The target is corrinoid adenosyltransferase from bacteria.

Target sequence: MKREKIYTRKGDLGTTSLGTGERVNKTDLRTSAYGTVDELNSTLGAARAFSTNADTRKLLLKIQNKIMNMMSMLAAKEQILTPTISEMDIVGMEKSIDYFNQFLPPISNFIIPGNNKPGAMLDIARTTCRRAEREVLRLSETEIVDPIIHKFLNRLSDLLFVLERIEYLINKIPENFWKK

Starting binder sequence: SEAERLAERNDAVEKEILLALIAFAAKPMDGVETEQSRKDSREVRALLKEASKTRGKPETIEKGRKLIEAIRRAAQ

All structures and outcomes here are computed rather than measured, with effects on binding inferred from models of the complex.

## Variant 1: L18V

The binder swap L18V is predicted to be harmful. In helix 1, leucine lies against the target's hydrophobic I166, L169 and I170. Valine picks up target F103 but loses L169, suggesting that a shorter side chain covers this patch less well. The start remains the running best.

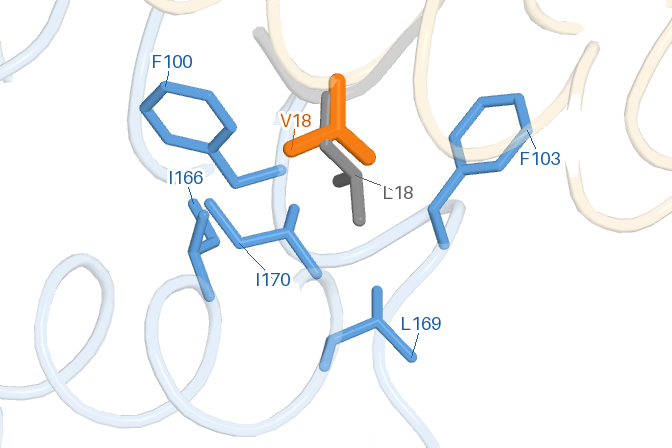
L18V beside target F103, I166, L169 and I170, with the old side chain gray, the new one orange and target residues blue. Only one of the repeated predictions is pictured each time, with dashes for its possible hydrogen bonds; some don't hold up in repeat predictions, and the text doesn't count them.

## Variant 2: E33Y

E33Y is computed to be neutral and is not kept. Glutamate and tyrosine both rest against target M88 from a binder loop, so the aromatic ring finds no new partner.

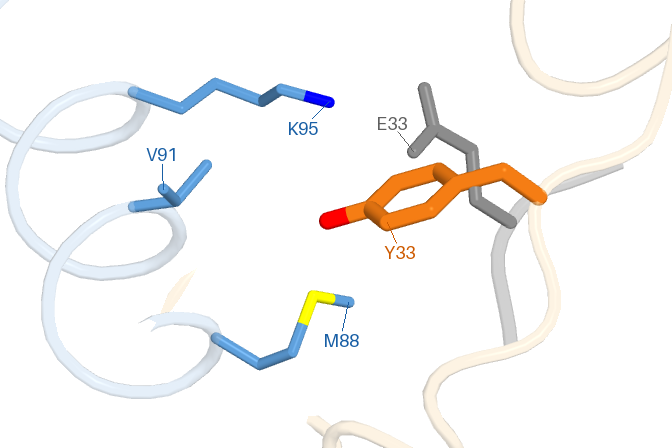
E33Y near target M88, V91 and K95, with the old binder overlaid on the new pose.

## Variant 3: A26F

In helix 1, A26F is computed to be unfavorable, so alanine stays. Phenylalanine retains alanine's contacts with target L59 and K62 and adds I63. However, binder M29 loses target M93, and binder R72 loses its salt bridge to target D55. The ring may fit only at the expense of other interactions.

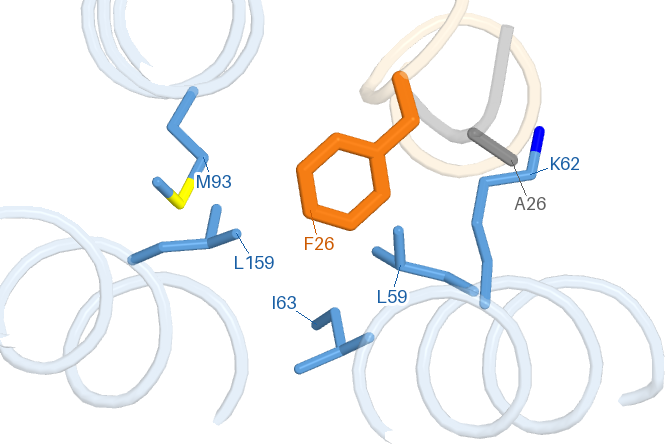
A26F with target L59, K62, I63 and M93.

## Variant 4: S41D

The helix 2 swap S41D is predicted to be harmless, without being helpful. Serine only grazes target Y99, whereas aspartate forms a salt bridge with target K95 and hydrogen-bonds to Y99 through its own backbone. The contacts do not explain why this brings no gain. The running best is unchanged.

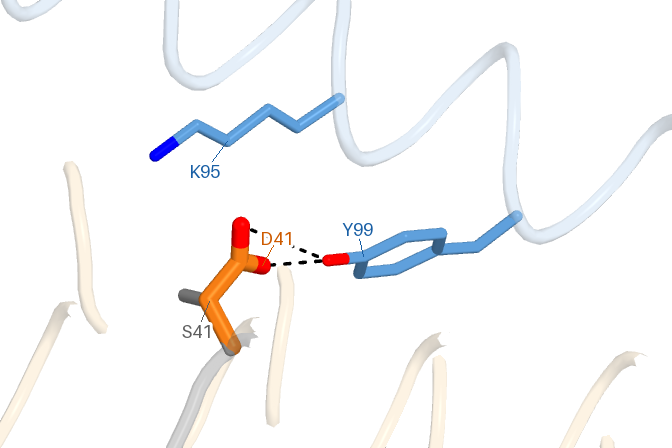
S41D beside target K95 and Y99.

## Variant 5: L21W

The prediction for L21W is unfavorable. From helix 1, leucine meets the target's aromatic Y99 and F100. Tryptophan also reaches F103, but neighboring binder I22 loses target L163. The large ring may be awkward to accommodate, and leucine is retained.

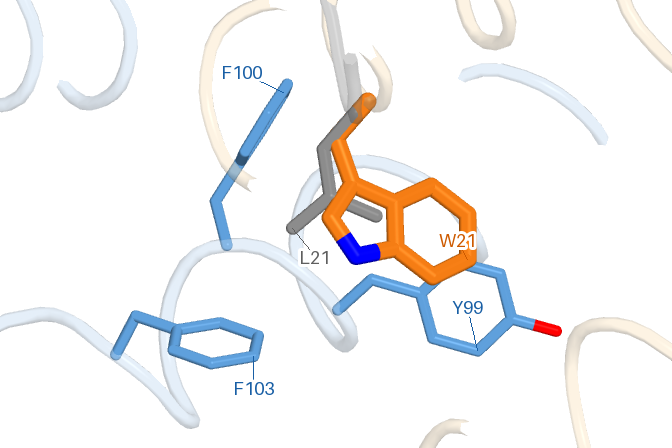
L21W among target Y99, F100 and F103.

## Variant 6: T60Y

T60Y is predicted to be helpful and enters the running best. This helix 3 threonine has no persistent target contact, and tyrosine only brushes target F103, so the benefit may be indirect. Binder L18 gains F103 while losing target I166, and the backbone of binder A25 gains a hydrogen bond to target K62. No single change clearly accounts for the result.

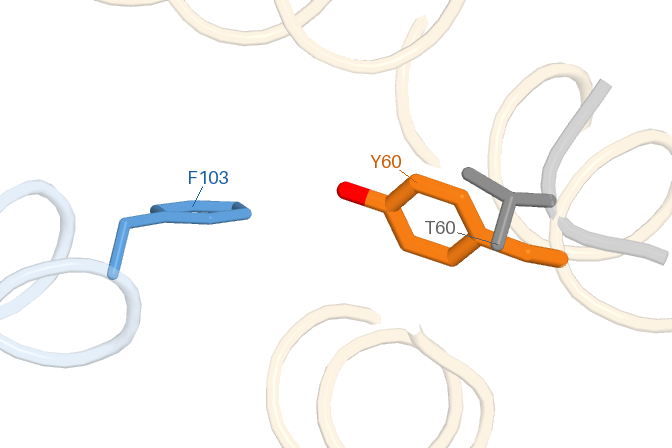
T60Y near target F103.

## Variant 7: E14S, S37Y, L48H

Together, E14S, S37Y and L48H are computed to be unfavorable and are dropped. Binder position 14 stays at the fringe of the interface. In helix 2, Y37 gains target M88, and H48 keeps leucine's partners, target Y99, Q102 and F103. The more polar histidine may suit that aromatic surface less well, and binder D11 loses its salt bridge to target K172, but the swaps' effects cannot be separated.

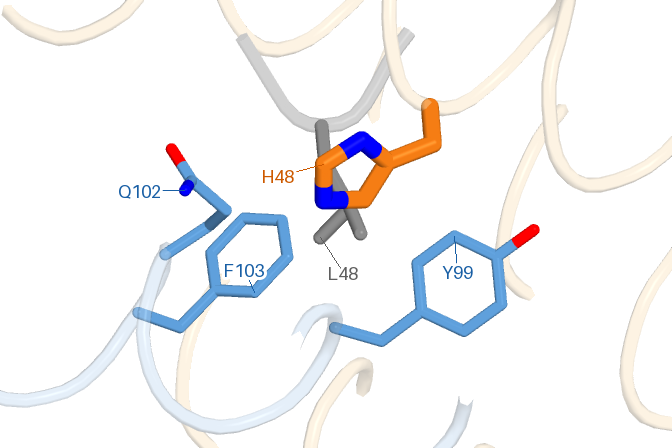
L48H against target Y99, Q102 and F103.

## Variant 8: L21Y

L21Y is predicted to be harmful, so leucine stays. Both side chains touch target Y99, F100 and F103, but binder S41 loses a hydrogen bond to target K95, and binder R55 loses contact with F103. Taken with L21W, this suggests that the site prefers a compact aliphatic side chain to a ring.

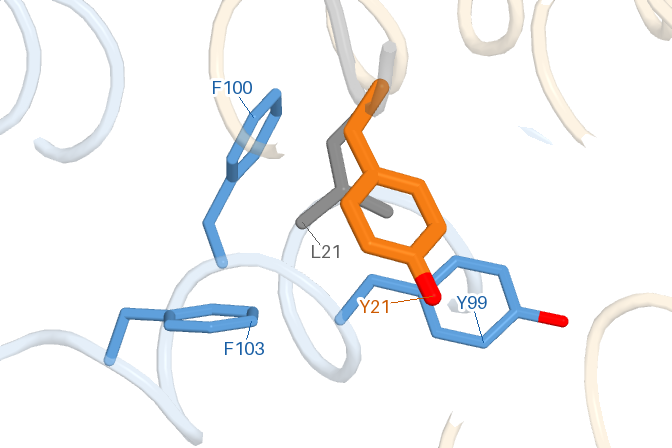
L21Y among target Y99, F100 and F103.

## Variant 9: L18M, F24W, R45N

The combination of L18M, F24W and R45N makes little predicted difference and is not carried forward. Methionine keeps leucine's partners and adds target I166, while tryptophan extends from target Y99 to K95. In helix 2, asparagine trades arginine's salt bridge with target D98 for a hydrogen bond to Y99. Gains and losses may cancel.

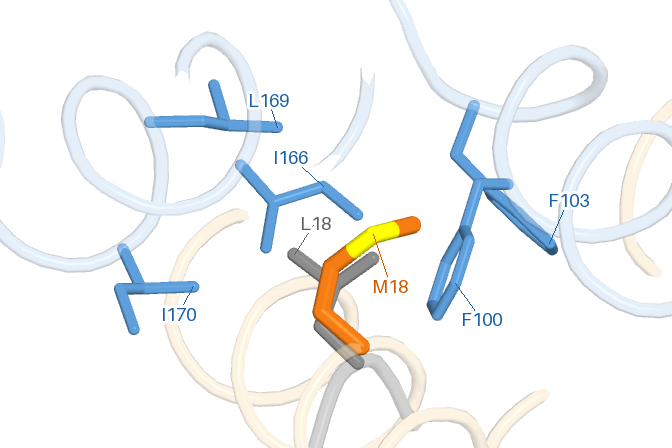
L18M beside target F103, I166, L169 and I170.

## Variant 10: L18F, L21K, Y60L

L18F, L21K and Y60L are jointly computed to be strongly unfavorable, and none is kept. The binder cannot be placed reliably, so its new contacts are unknown. Putting a charge where L21 meets target Y99, F100 and F103 is a plausible cause, though added bulk at binder position 18 or the loss of Y60 could contribute.

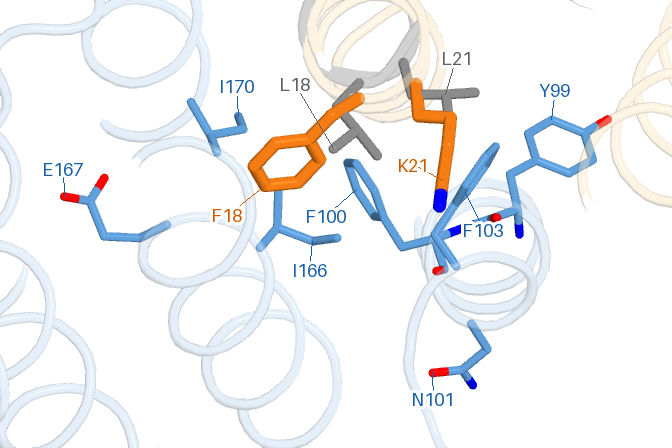
L18F and L21K overlaid on the earlier design's pose, near target Y99, F100, F103, I166 and I170.

## Variant 11: D30L, G31E, L48K

D30L, G31E and L48K are predicted to be very harmful as a set, and the running best stands. Binder L30 finds target K58 and L59, where aspartate had no lasting partner, while E31 in the loop finds none. K48 keeps target F103 but gives up Y99 and Q102, and the binder shifts position. Lysine may be a poor substitute on this aromatic surface, although its effect is not isolated.

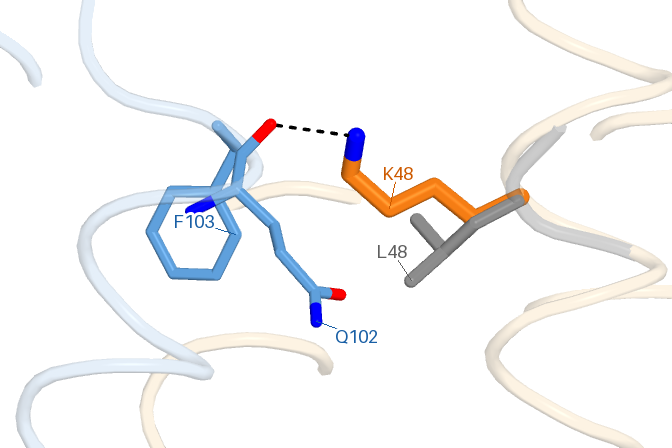
L48K near target Q102 and F103, with the old binder overlaid on the new pose.

## Variant 12: D30F

At the end of helix 1, D30F is computed to be unfavorable and is discarded. Aspartate has no stable contact in the running best, and phenylalanine merely skims target D89, probably leaving its hydrophobic ring exposed. The backbones of binder A25 and K27 also lose their hydrogen bonds to target K62.

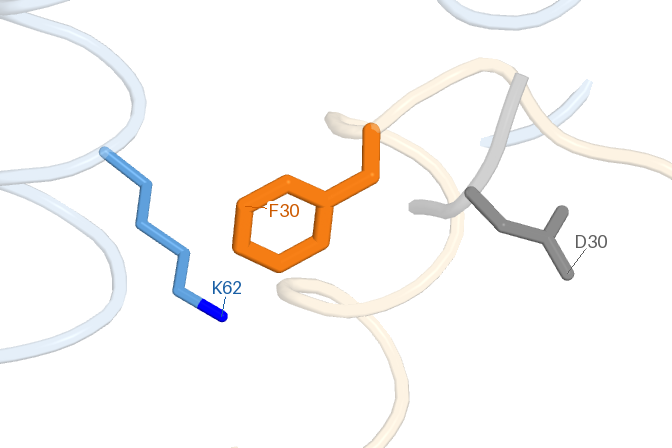
D30F near target K62, with the old binder superimposed on the new pose.

## Variant 13: S41E

S41E is computed to be favorable and joins T60Y in the running best. Serine's hydrogen bond to target K95 gives way to a salt bridge and close contact with that lysine, plus a hydrogen bond to target Y99. Aspartate also paired with K95 without a predicted gain, so glutamate's extra reach may matter, though aspartate was tried before T60Y was present.

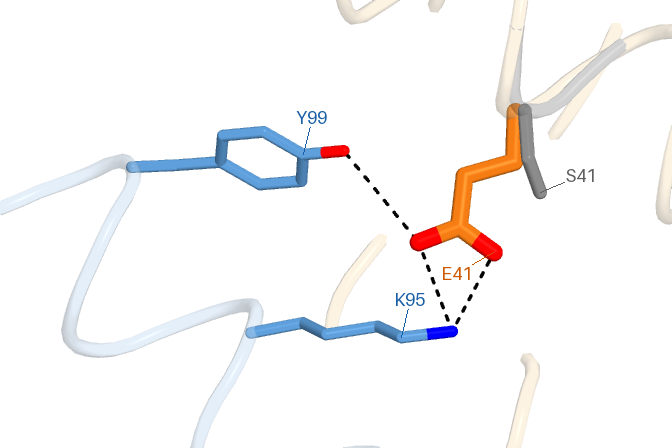
S41E beside target K95 and Y99, with the old binder overlaid on the new pose.

## Variant 14: I17Y, M29S, V32F

The predicted effect of I17Y, M29S and V32F is harmful, and all are dropped. Binder Y17 keeps target F103 and adds a hydrogen bond to the backbone of Y99, while F32 in the loop has no consistent partner. Methionine 29 lay against target K62, I63, K66 and M93, but serine scarcely reaches K62. Emptying that site is a likely cost, though the other swaps may share the blame.

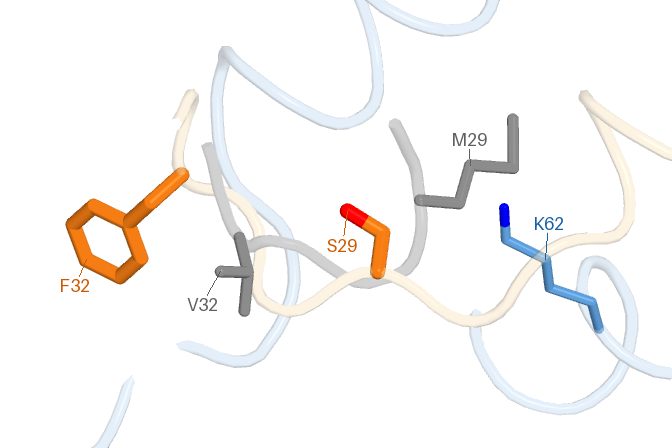
M29S and V32F with target K62, the old binder superimposed on the new pose.

## Variant 15: K15L, A23L, E41R

Combining K15L, A23L and E41R is computed to be highly unfavorable, leaving the running best unchanged. Binder L15 adds target L169 to I170, and L23 sits against target D55 as alanine did. Arginine loses all of glutamate's interactions with target K95 and Y99. Repulsion from K95 is a reasonable explanation, but a larger hydrophobic group beside D55 could also hurt.

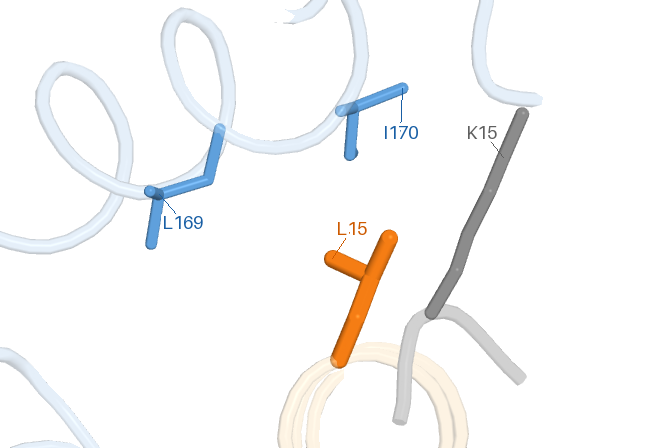
K15L beside target L169 and I170.

## Variant 16: F24Y

F24Y is predicted to be harmless but offers no advantage, so phenylalanine stays. Either ring leans on target Y99 from helix 1, and the added hydroxyl makes no hydrogen bond to the target.

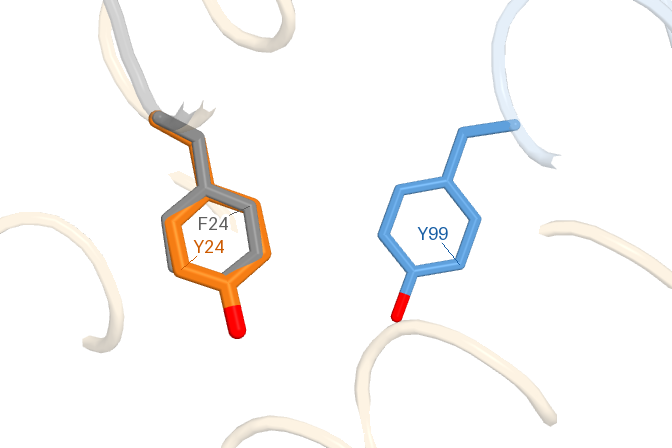
F24Y against target Y99.

## Variant 17: P28M, S52M, L67A

P28M, S52M and L67A are together predicted to be helpful and enter the running best. Proline touched only target G92, whereas M28 also reaches K95 and S96. In helix 2, M52 settles against target Q102 and F103, where serine only brushed Q102. Binder position 67 has no lasting target contact either way. The methionines plausibly fill space along the interface, but no swap can be credited alone.

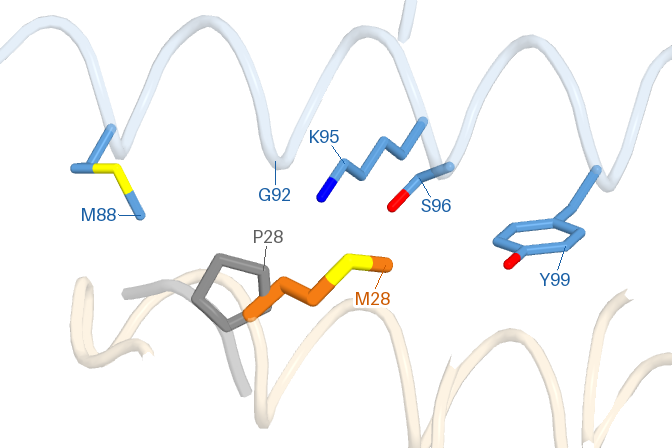
P28M with target G92, K95 and S96.

## The resulting design

The overall best is variant 17, carrying P28M, S41E, S52M, T60Y and L67A. It is computed to be far more favorable than the start, and its interface is predicted with confidence.

Final binder sequence: SEAERLAERNDAVEKEILLALIAFAAKMMDGVETEQSRKDEREVRALLKEAMKTRGKPEYIEKGRKAIEAIRRAAQ

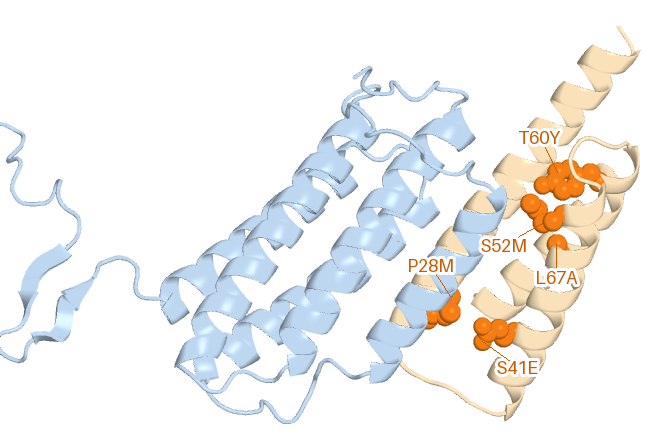
The final complex, with the target pale blue, the binder pale orange and side chains that differ from the start as orange spheres.

## What this target wants

The predictions favor a hydrophobic face on binder helix 1. Position 18 suits leucine, or perhaps methionine, long enough to span target F103, I166, L169 and I170. Leucine at 21 fits the target's Y99, F100 and F103, while binder I22 and a small A26 cover target L59. Binder L48 and methionines at 28, 29 and 52 extend this surface, though the evidence for them comes from combined swaps.

Around that core, the models favor glutamate at binder position 41, facing target K95 and Y99, and tyrosine at 60 for less clear reasons. Binder D11, D30 and R72 form modelled salt bridges with target K172, K62 and D55, respectively.

The predictions argue against valine at binder position 18 and aromatic rings at 21, 26 or 30. Less directly, they also disfavor serine at 29 and positive charge at 21, 41 or 48.